Q: What kind of surface does this binder cover?

A: A largely helical patch on PAE0745, a protein from Pyrobaculum aerophilum, where exposed hydrophobic side chains lie beside several acidic ones. The 71-residue minibinder meets it mainly with its first strand, second helix and tail. All structures and binding outcomes here come from computed models of the complex, not from measurements.

Q: The target sequence is: MFRPYSLEEGTFLVRLARAVVEKYLTTGRIEVPESVFPKLLSDNYGVFTTIESIHGDKYELRGCIGYPEGYRNTLYATVFSAIGACCQDPRFPALRREELASVIFEVSILSPLNLLEVDPRKYPEIIEVGRHGLVVKRGPYSGLLLPQVPVEECWSPEEFLMHTCIKAWLPGDCWLDKKTKLYIYEAQIFREKSPGGEVYERDLVSEFARCQR

The starting binder is: GRLRYRNHARNAEQAEEAERAYREMARRLGIDLELEAESPNVFRVTIRFDESQRPAVYAELKEILHKYNVR

Predicted complex (target, then binder):
């Protein structure tokens, strides 16, 4: 199981993502703090920041940007993924300062990508919803889906593969074509329970169990 | 074949447009479609089709999802 960070380190990263965005929205400046955790400076994992809006009792995507293969180190990737998610996701307008009270932050730390070198017809048997994220690449086309996505959607592995292909601007059956490269990876995910509130580590296996009822 | 997933539209107007696109696809291909609203901008899609239709369904879904799904 890929879990490079403690809850304390993950809580720091989530709090940092929120604080960096708040500072950026008020001053226009990106401030990279000195870390008290040396690992955040020496490690260079991929990082995604996800921001979700609260609408009643539901959470809806507000921005999600990241660096799948890292950006200098884990600390820097967290800072810049947070800015990307708030303010540089072309699907959404830039986050407004007043929205901070109504959003939650989530930071996903990504393992290295592992190329699957097997018959593509075996991919649905190898991919584990609740464990794996996917990256597809075919020539200039690339797409990534985080491991929490198929859990939240209650997808089968084939549905997960289809949507990852679509994300790459490819047909939904692109993964059957041997010219398409499929990578799997894992993530450690820290999330706010409420805006600015307590941070916890997600357990995707436990979350996915509710889809099987 | 069977597919079941959520379409996350950008807003309610885009969700309505997406639902119309799905229904038009289902009518053109003669396939079974079920759409279930979960919120103003999110709805669940269930599609059932004969395996011979899989390439046509996937080609249509590529266009629909790119236009109407933010997730």

Each step is compared with the baseline, the best design so far. Take Tyr5→Phe/Ala21→Glu/His66→Asp in the binder. Tyr5, on the first strand, lies against target Trp155, Met162 and His163; Ala21 has no steady contact; His66, on the second helix, touches target Ile166 and Trp169. Is this a stronger or a weaker candidate?

A: Weaker, the prediction suggests, and no reliable bound arrangement emerges. Aspartate may suit those hydrophobic neighbours poorly, but the three mutations cannot be separated.

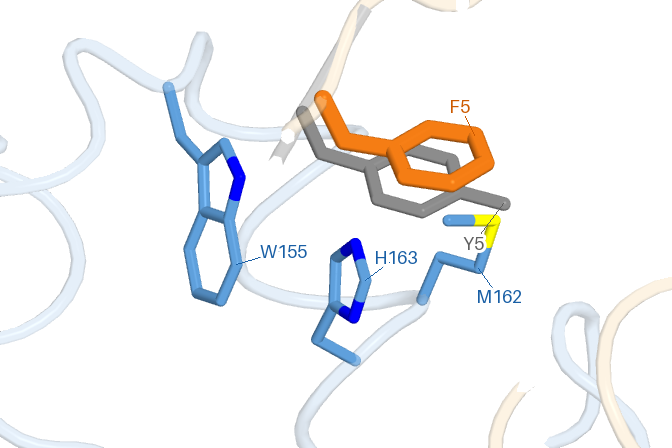
Tyr5→Phe, with the old side chain gray, the new one orange, and target Trp155, Met162 and His163 blue. Throughout, dashed lines are the polar contacts of just the one model drawn; a bond that most other predictions lack is treated as absent in the text.

Q: Leu3 rests on target Met162, Arg4's backbone hydrogen-bonds to target Glu159, and Leu65 meets target His163 and Ile166. What does Leu3→Arg/Arg4→Tyr/Leu65→Val do to binding strength?

A: Predicted strength is essentially unaffected. Arg3 and Tyr4 keep those contacts, while the shorter Val65 reaches only target Ile166. A backbone bond needs no particular side chain, which may explain the tolerance at position 4.

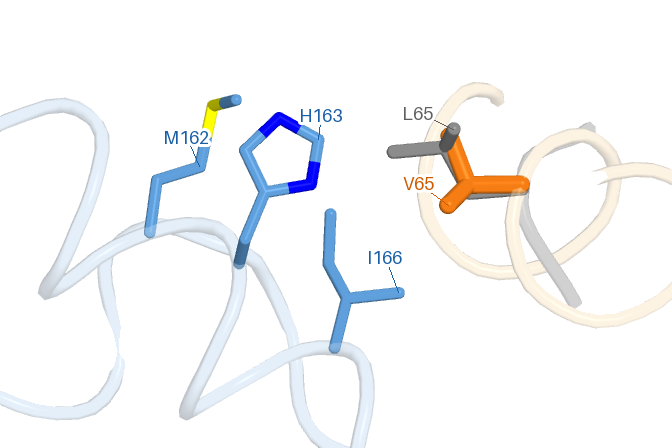
Leu65→Val beside target Met162, His163 and Ile166.

Q: Binder Arg2 grazes target Glu159, and binder Leu61 grazes target Met162 and Ile166. In the tail, Val70 touches target Phe92 and bonds through its backbone to target Arg91. How does Arg2→Trp/Leu61→Tyr/Val70→Tyr affect the bound state?

A: It is predicted to be destabilised, with no dependable placement of the binder. Three bulky aromatics may crowd the interface, though none can be blamed individually.

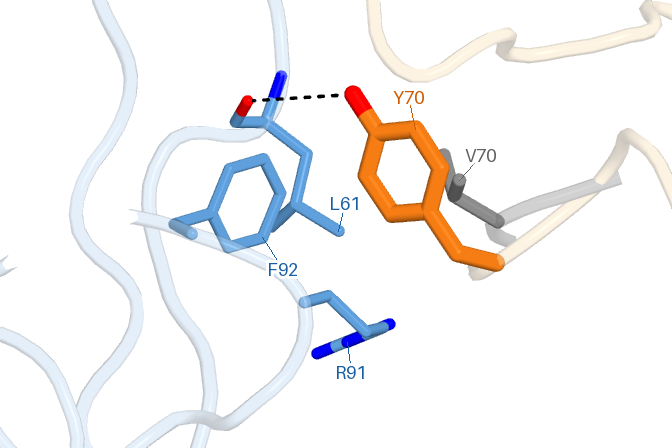
Val70→Tyr near target Leu61, Arg91 and Phe92.

Q: Besides touching target Ile166 and Trp169, His66 hydrogen-bonds to that isoleucine's backbone. Is His66→Trp an improvement or a regression?

A: Neither; it is modelled on par with the baseline. Trp66 lies against target Lys167 and Trp169 but gives up Ile166, so the broader ring may simply compensate for the lost contacts.

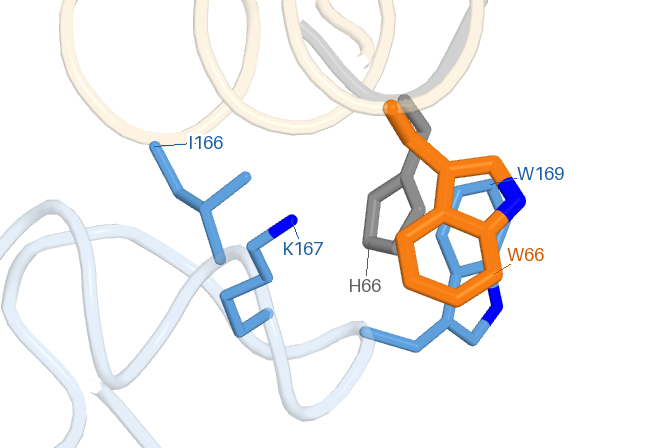
His66→Trp with target Ile166, Lys167 and Trp169.

Q: His8, on the first strand, leans on target Glu153 and hydrogen-bonds to it. What's the verdict on His8→Lys?

A: Unfavorable: weaker predicted binding, and the binder's position becomes uncertain. A positive charge near glutamate is apparently not enough; side-chain shape or hydrogen-bond geometry may matter too.

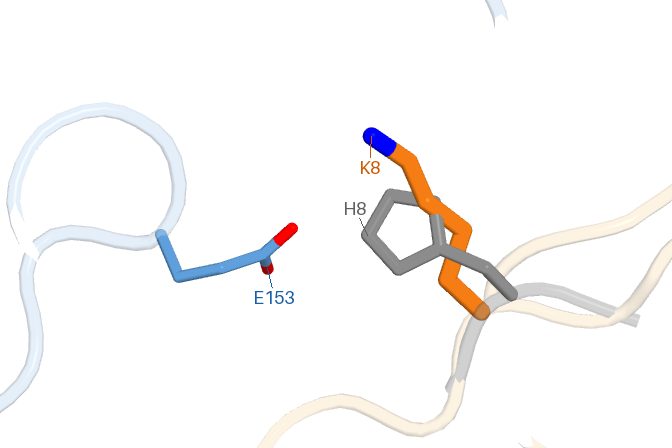
His8→Lys beside target Glu153.

Q: Tyr5 sits against target Trp155, Met162 and His163, His8 holds target Glu153, and the loop residue Asn41 brushes target Glu60. Does Tyr5→Gln/His8→Arg/Asn41→Lys make a better binder?

A: No, it is predicted to be much the same. Gln5 hydrogen-bonds to target His163, while Arg8 and Lys41 form salt bridges with target Glu153 and Glu60, respectively. These polar links may offset the lost aromatic packing.

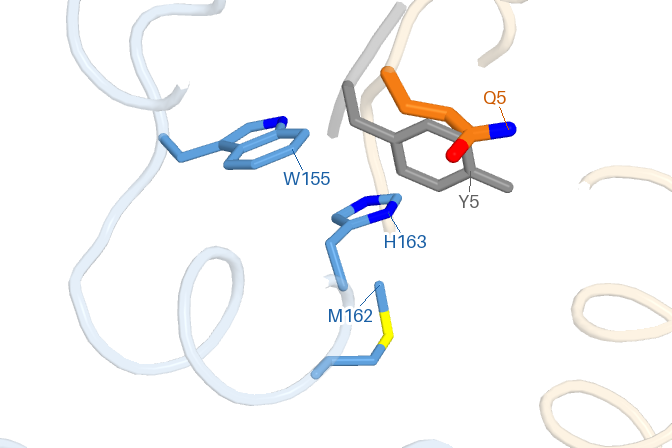
Tyr5→Gln with target Trp155, Met162 and His163.

Q: Leu3, on the first strand, contacts only target Met162. Would Leu3→His be a stronger or a weaker candidate?

A: Far stronger, by the prediction, and it becomes the baseline. His3 touches both target Glu159 and Met162, and neighbouring Arg4 gains a backbone bond to target Trp155. In this setting, a polar ring may suit the border between acidic and hydrophobic surface.

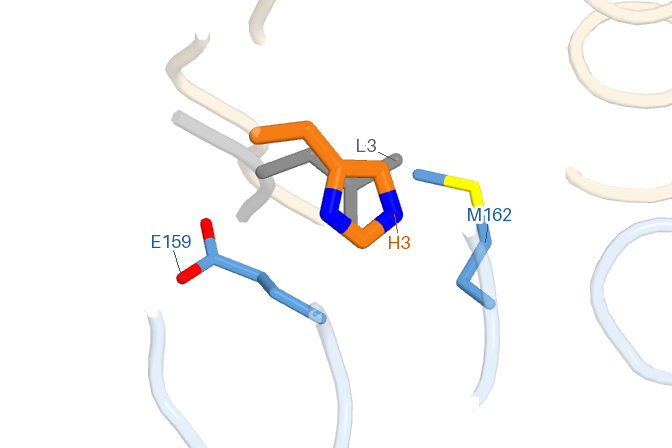
Leu3→His beside target Glu159 and Met162.

Q: On the second helix, Tyr58 covers target Met162, Gly172 and Asp173, and His66 meets target Ile166 and Trp169. Val70 touches target Arg91 and Phe92. What is the impact of Tyr58→His/His66→Gln/Val70→Ile on binding strength?

A: Computed strength decreases. The replacements keep most contacts, and His58 adds a bond to the backbone of target Asp173. However, Arg4 and Arg6 lose backbone bonds to target Trp155 and Glu153, which might contribute.

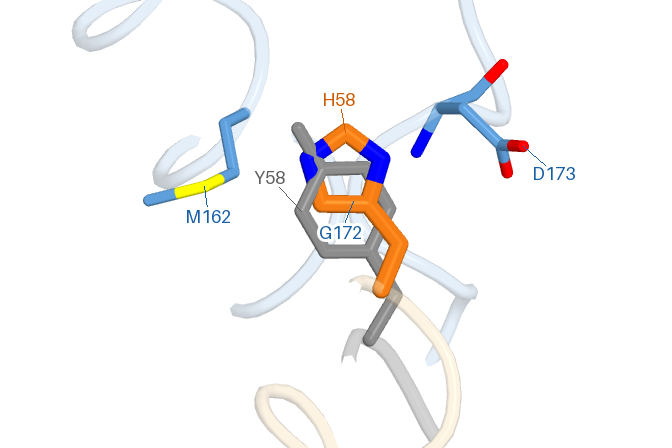
Tyr58→His with target Met162, Gly172 and Asp173.

Q: How does Tyr58→His alone, replacing the ring over target Met162, Gly172 and Asp173, affect the bound state?

A: It is greatly destabilised in the prediction. His58 bonds to the backbone of target Asp173 but no longer packs against that residue, and binder Lys62 loses target Trp169. The smaller ring may cover this patch less well in the present baseline.

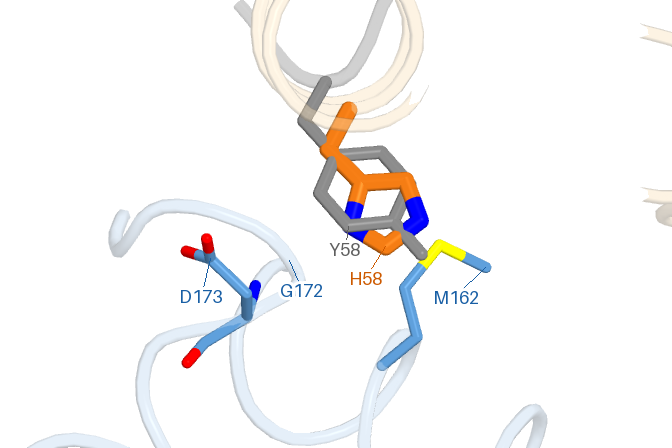
Tyr58→His near target Met162, Gly172 and Asp173.

Q: Tyr5 now touches target Trp155 and His163, Arg28 on the first helix has no steady partner, and His66 meets target Ile166 and Trp169. Is Tyr5→Phe/Arg28→Lys/His66→Gln an improvement or a regression?

A: Neither; its expected binding is on par. Phe5 keeps the ring contacts, Lys28 stays unengaged, and Gln66 hydrogen-bonds to target Trp169 and the Ile166 backbone. Glutamine's amide seems able to stand in for histidine.

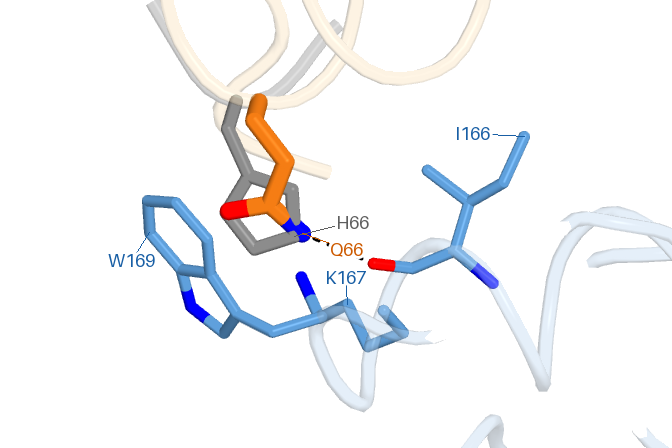
His66→Gln with target Ile166, Lys167 and Trp169.

Q: Tyr5 has those same partners, Asn41 hydrogen-bonds to target Glu60, and Val70 lies by target Arg91 and Phe92. What's the verdict on Tyr5→Phe/Asn41→Thr/Val70→Ile?

A: Probably unfavorable: the prediction leans toward weaker binding. Local contacts largely survive, and Ile70 adds target Leu61. Elsewhere, Arg4 loses target Trp155 and Lys62 loses target Ile166, but no clear cause stands out.

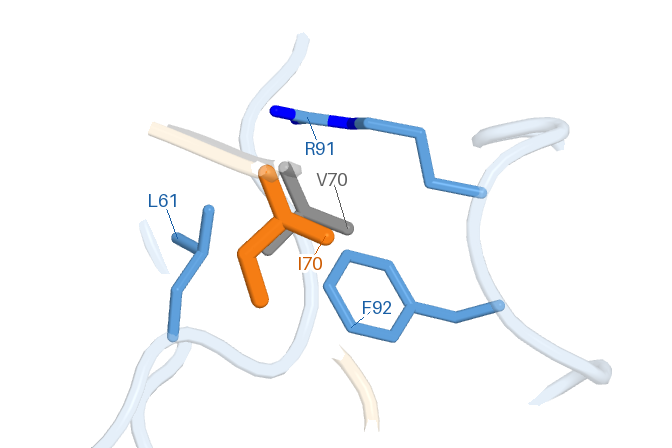
Val70→Ile near target Leu61, Arg91 and Phe92.

Q: Arg4's backbone bonds to target Trp155 and Glu159, and Arg10 holds target Arg91. The terminal Arg71 forms salt bridges with target Glu52 and Glu152, also contacting target Leu61 and Lys167. Does Arg4→Gln/Arg10→Glu/Arg71→Asn make a better binder?

A: No, a far worse one is predicted, with no trustworthy bound structure. Removing three positive charges and adding a negative one plausibly works against this acidic surface.

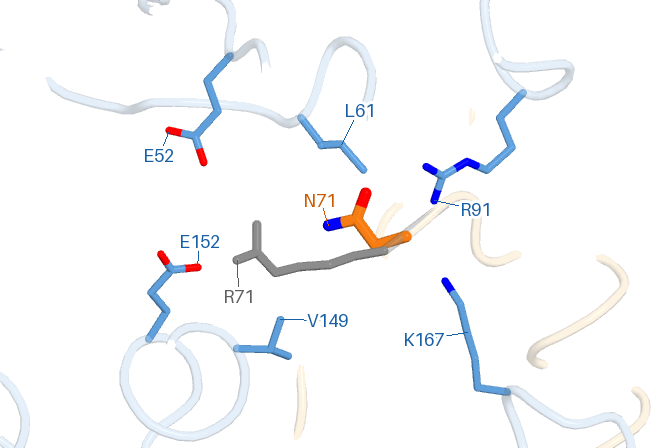
Arg71→Asn among target Glu52, Leu61, Arg91, Val149, Glu152 and Lys167.

Q: His3 touches target Glu159 and Met162; Tyr58 covers target Met162, Gly172 and Asp173; His66 holds target Ile166 and Trp169. Is His3→Leu/Tyr58→His/His66→Leu a stronger or a weaker candidate?

A: Much weaker, the models suggest, and the binder shifts on the target. Leu3 meets target Glu158 and Met162, and His58 keeps the tyrosine's partners. Leu66 still packs, but its side chain cannot hydrogen-bond to target Ile166, which may be part of the cost.

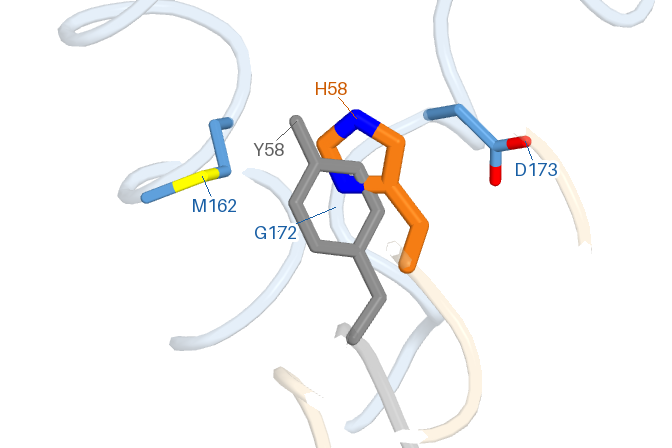
Tyr58→His beside target Met162, Gly172 and Asp173.

Q: Phe49, on the third strand, has no steady target contact, while Tyr58 and His66 sit as just described. What does Phe49→Tyr/Tyr58→His/His66→Gln do to binding strength?

A: Predicted strength increases, and all three join His3 in the baseline. Tyr49 stays off the target, and His58 and Gln66 preserve their predecessors' contacts. Tyr5, His8 and Arg54 gain packing against target Met162, Glu153 and Asp173, respectively, although the first strand loses some hydrogen bonds. Since His58 alone is strongly unfavorable, the benefit seems to depend on the combination, in a way the contacts do not explain.

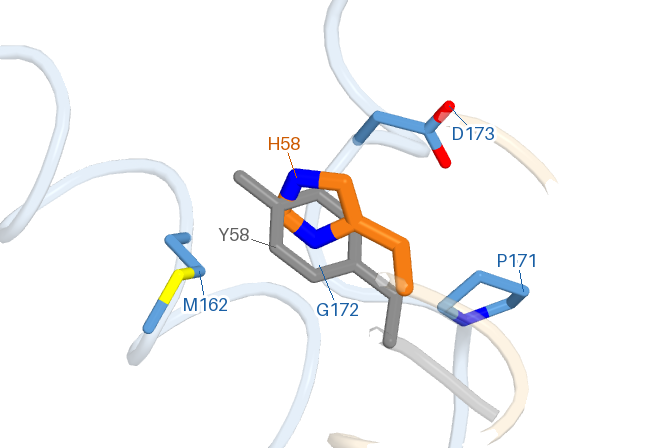
Tyr58→His with target Met162, Pro171, Gly172 and Asp173.

Q: His3 now rests on target Met162, His58 on target Met162, Gly172 and Asp173, and Gln66 on target Ile166 and Trp169. How would you characterise the bound state after His3→Leu/His58→Tyr/Gln66→His?

A: Strongly destabilised, by computation. The restored residues keep the same partners, but Leu65 loses target His163, and Arg71 loses its backbone bond to target Lys167. This variant is the starting binder plus Tyr49, so that tyrosine appears insufficient by itself.

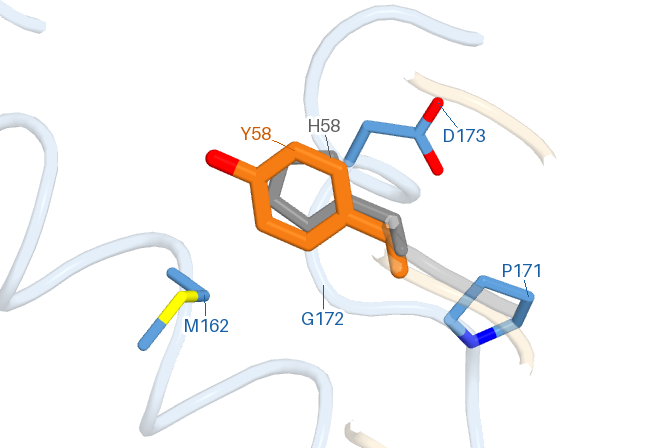
His58→Tyr with target Met162, Pro171, Gly172 and Asp173.

Q: His3 touches target Met162, Glu16 on the first helix has no steady partner, and Val70's backbone bonds to target Arg91. Is His3→Leu/Glu16→Arg/Val70→Ile an improvement or a regression?

A: A predicted improvement, and the new baseline. Leu3 and Ile70 keep the same contacts and Arg16 gains none, so the contacts offer no explanation. A more positive binder may suit the acidic surface, but that is not isolated. His3 is evidently dispensable in this combination.

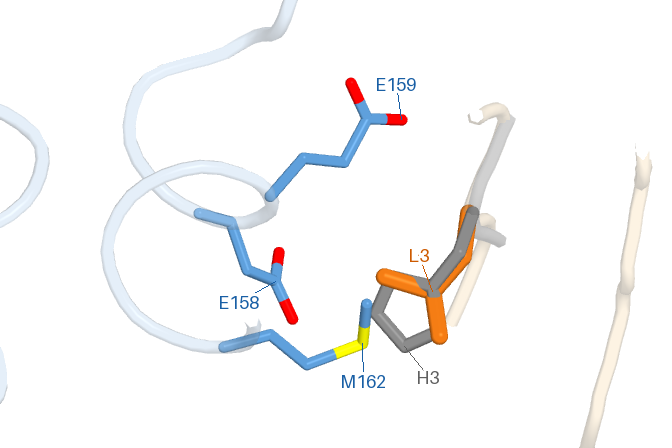
His3→Leu beside target Glu158, Glu159 and Met162.

Q: Ala37, on the second strand, makes no lasting contact with the target. What's the verdict on Ala37→Arg?

A: Indifferent: no real change in predicted binding, so the baseline stays. Arg37 finds no partner either, suggesting that extra positive charge does not help everywhere.

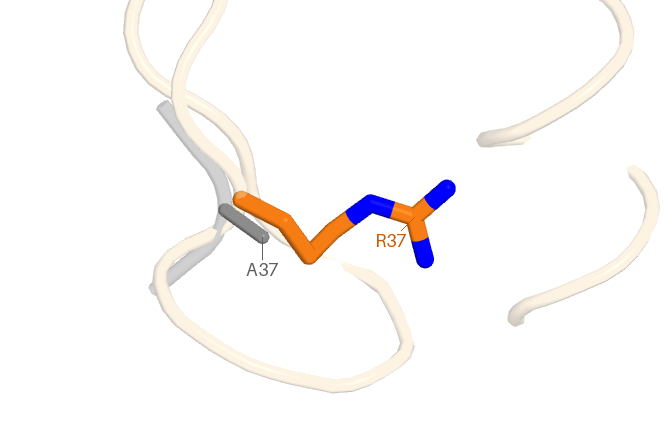
Ala37→Arg, with no target residue close enough to draw.

Q: Asn11, in a loop, and Gln14 and Glu19, on the first helix, also lack steady target contacts. Does Asn11→Thr/Gln14→Glu/Glu19→Met make a better binder?

A: No, a worse one, according to the prediction. None of the replacements engages the target, and the small contact changes elsewhere give no clear reason. An effect on the binder's own fold is possible.

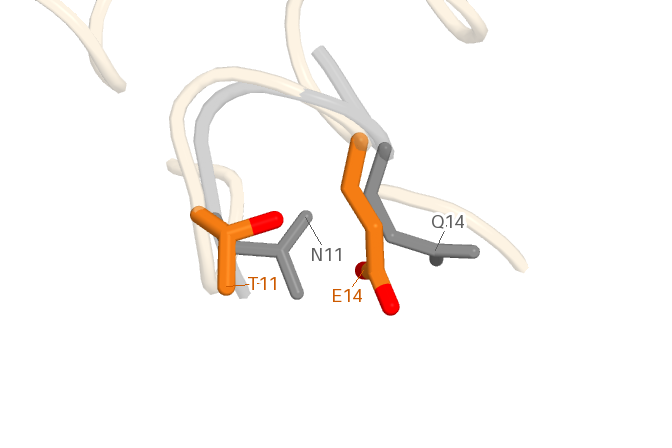
Asn11→Thr/Gln14→Glu, with no target residue close enough to draw.

Q: Which design comes out best overall?

A: The one carrying Glu16→Arg/Phe49→Tyr/Tyr58→His/His66→Gln/Val70→Ile, with position 3 back to leucine. It is predicted to bind far better than the start, and its interface is modelled with confidence.

Its sequence is: GRLRYRNHARNAEQAREAERAYREMARRLGIDLELEAESPNVFRVTIRYDESQRPAVHAELKEILQKYNIR

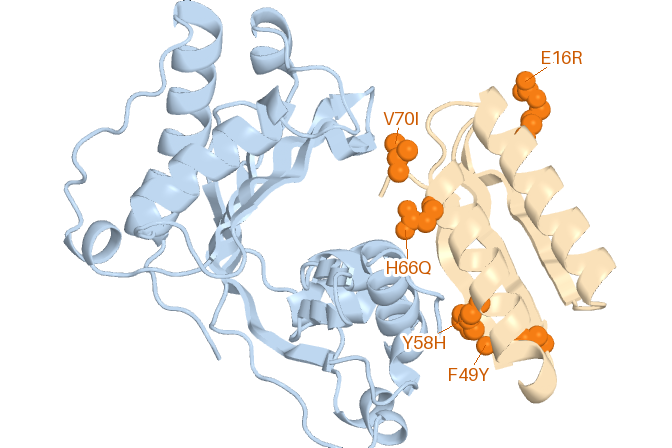
The whole final complex, with the target pale blue, the binder pale orange, and side chains that differ from the start as orange spheres.

Q: What does this target want from a binder?

A: The predictions favor covering its hydrophobic centre while pairing with its acidic rim. On the binder's first strand, that means leucine or histidine at 3, depending on context, against target Met162, and a side chain at 5, usually aromatic, that reaches target His163. Position 4 contributes through its backbone, while Arg6 and His8 engage target Glu153.

On the second helix, Arg54 pairs with target Asp173, a ring at 58 covers target Met162 and Gly172, and Lys62 and Leu65 supply hydrocarbon against target Ile166. Position 66 suits a residue that both packs and donates a hydrogen bond, such as glutamine or histidine. In the loops, Arg10 and the backbone at 70 hold target Arg91, and Arg71 pairs with target Glu152 and Glu153.

The predictions argue against lysine at 8 and against histidine at 58 as a lone mutation. They also disfavor combinations that strip interface arginines, introduce several bulky aromatics, or put aspartate or leucine at 66. Mutations are best judged in context, since the same replacements at 3, 58 and 70 appear in both predicted gains and predicted losses.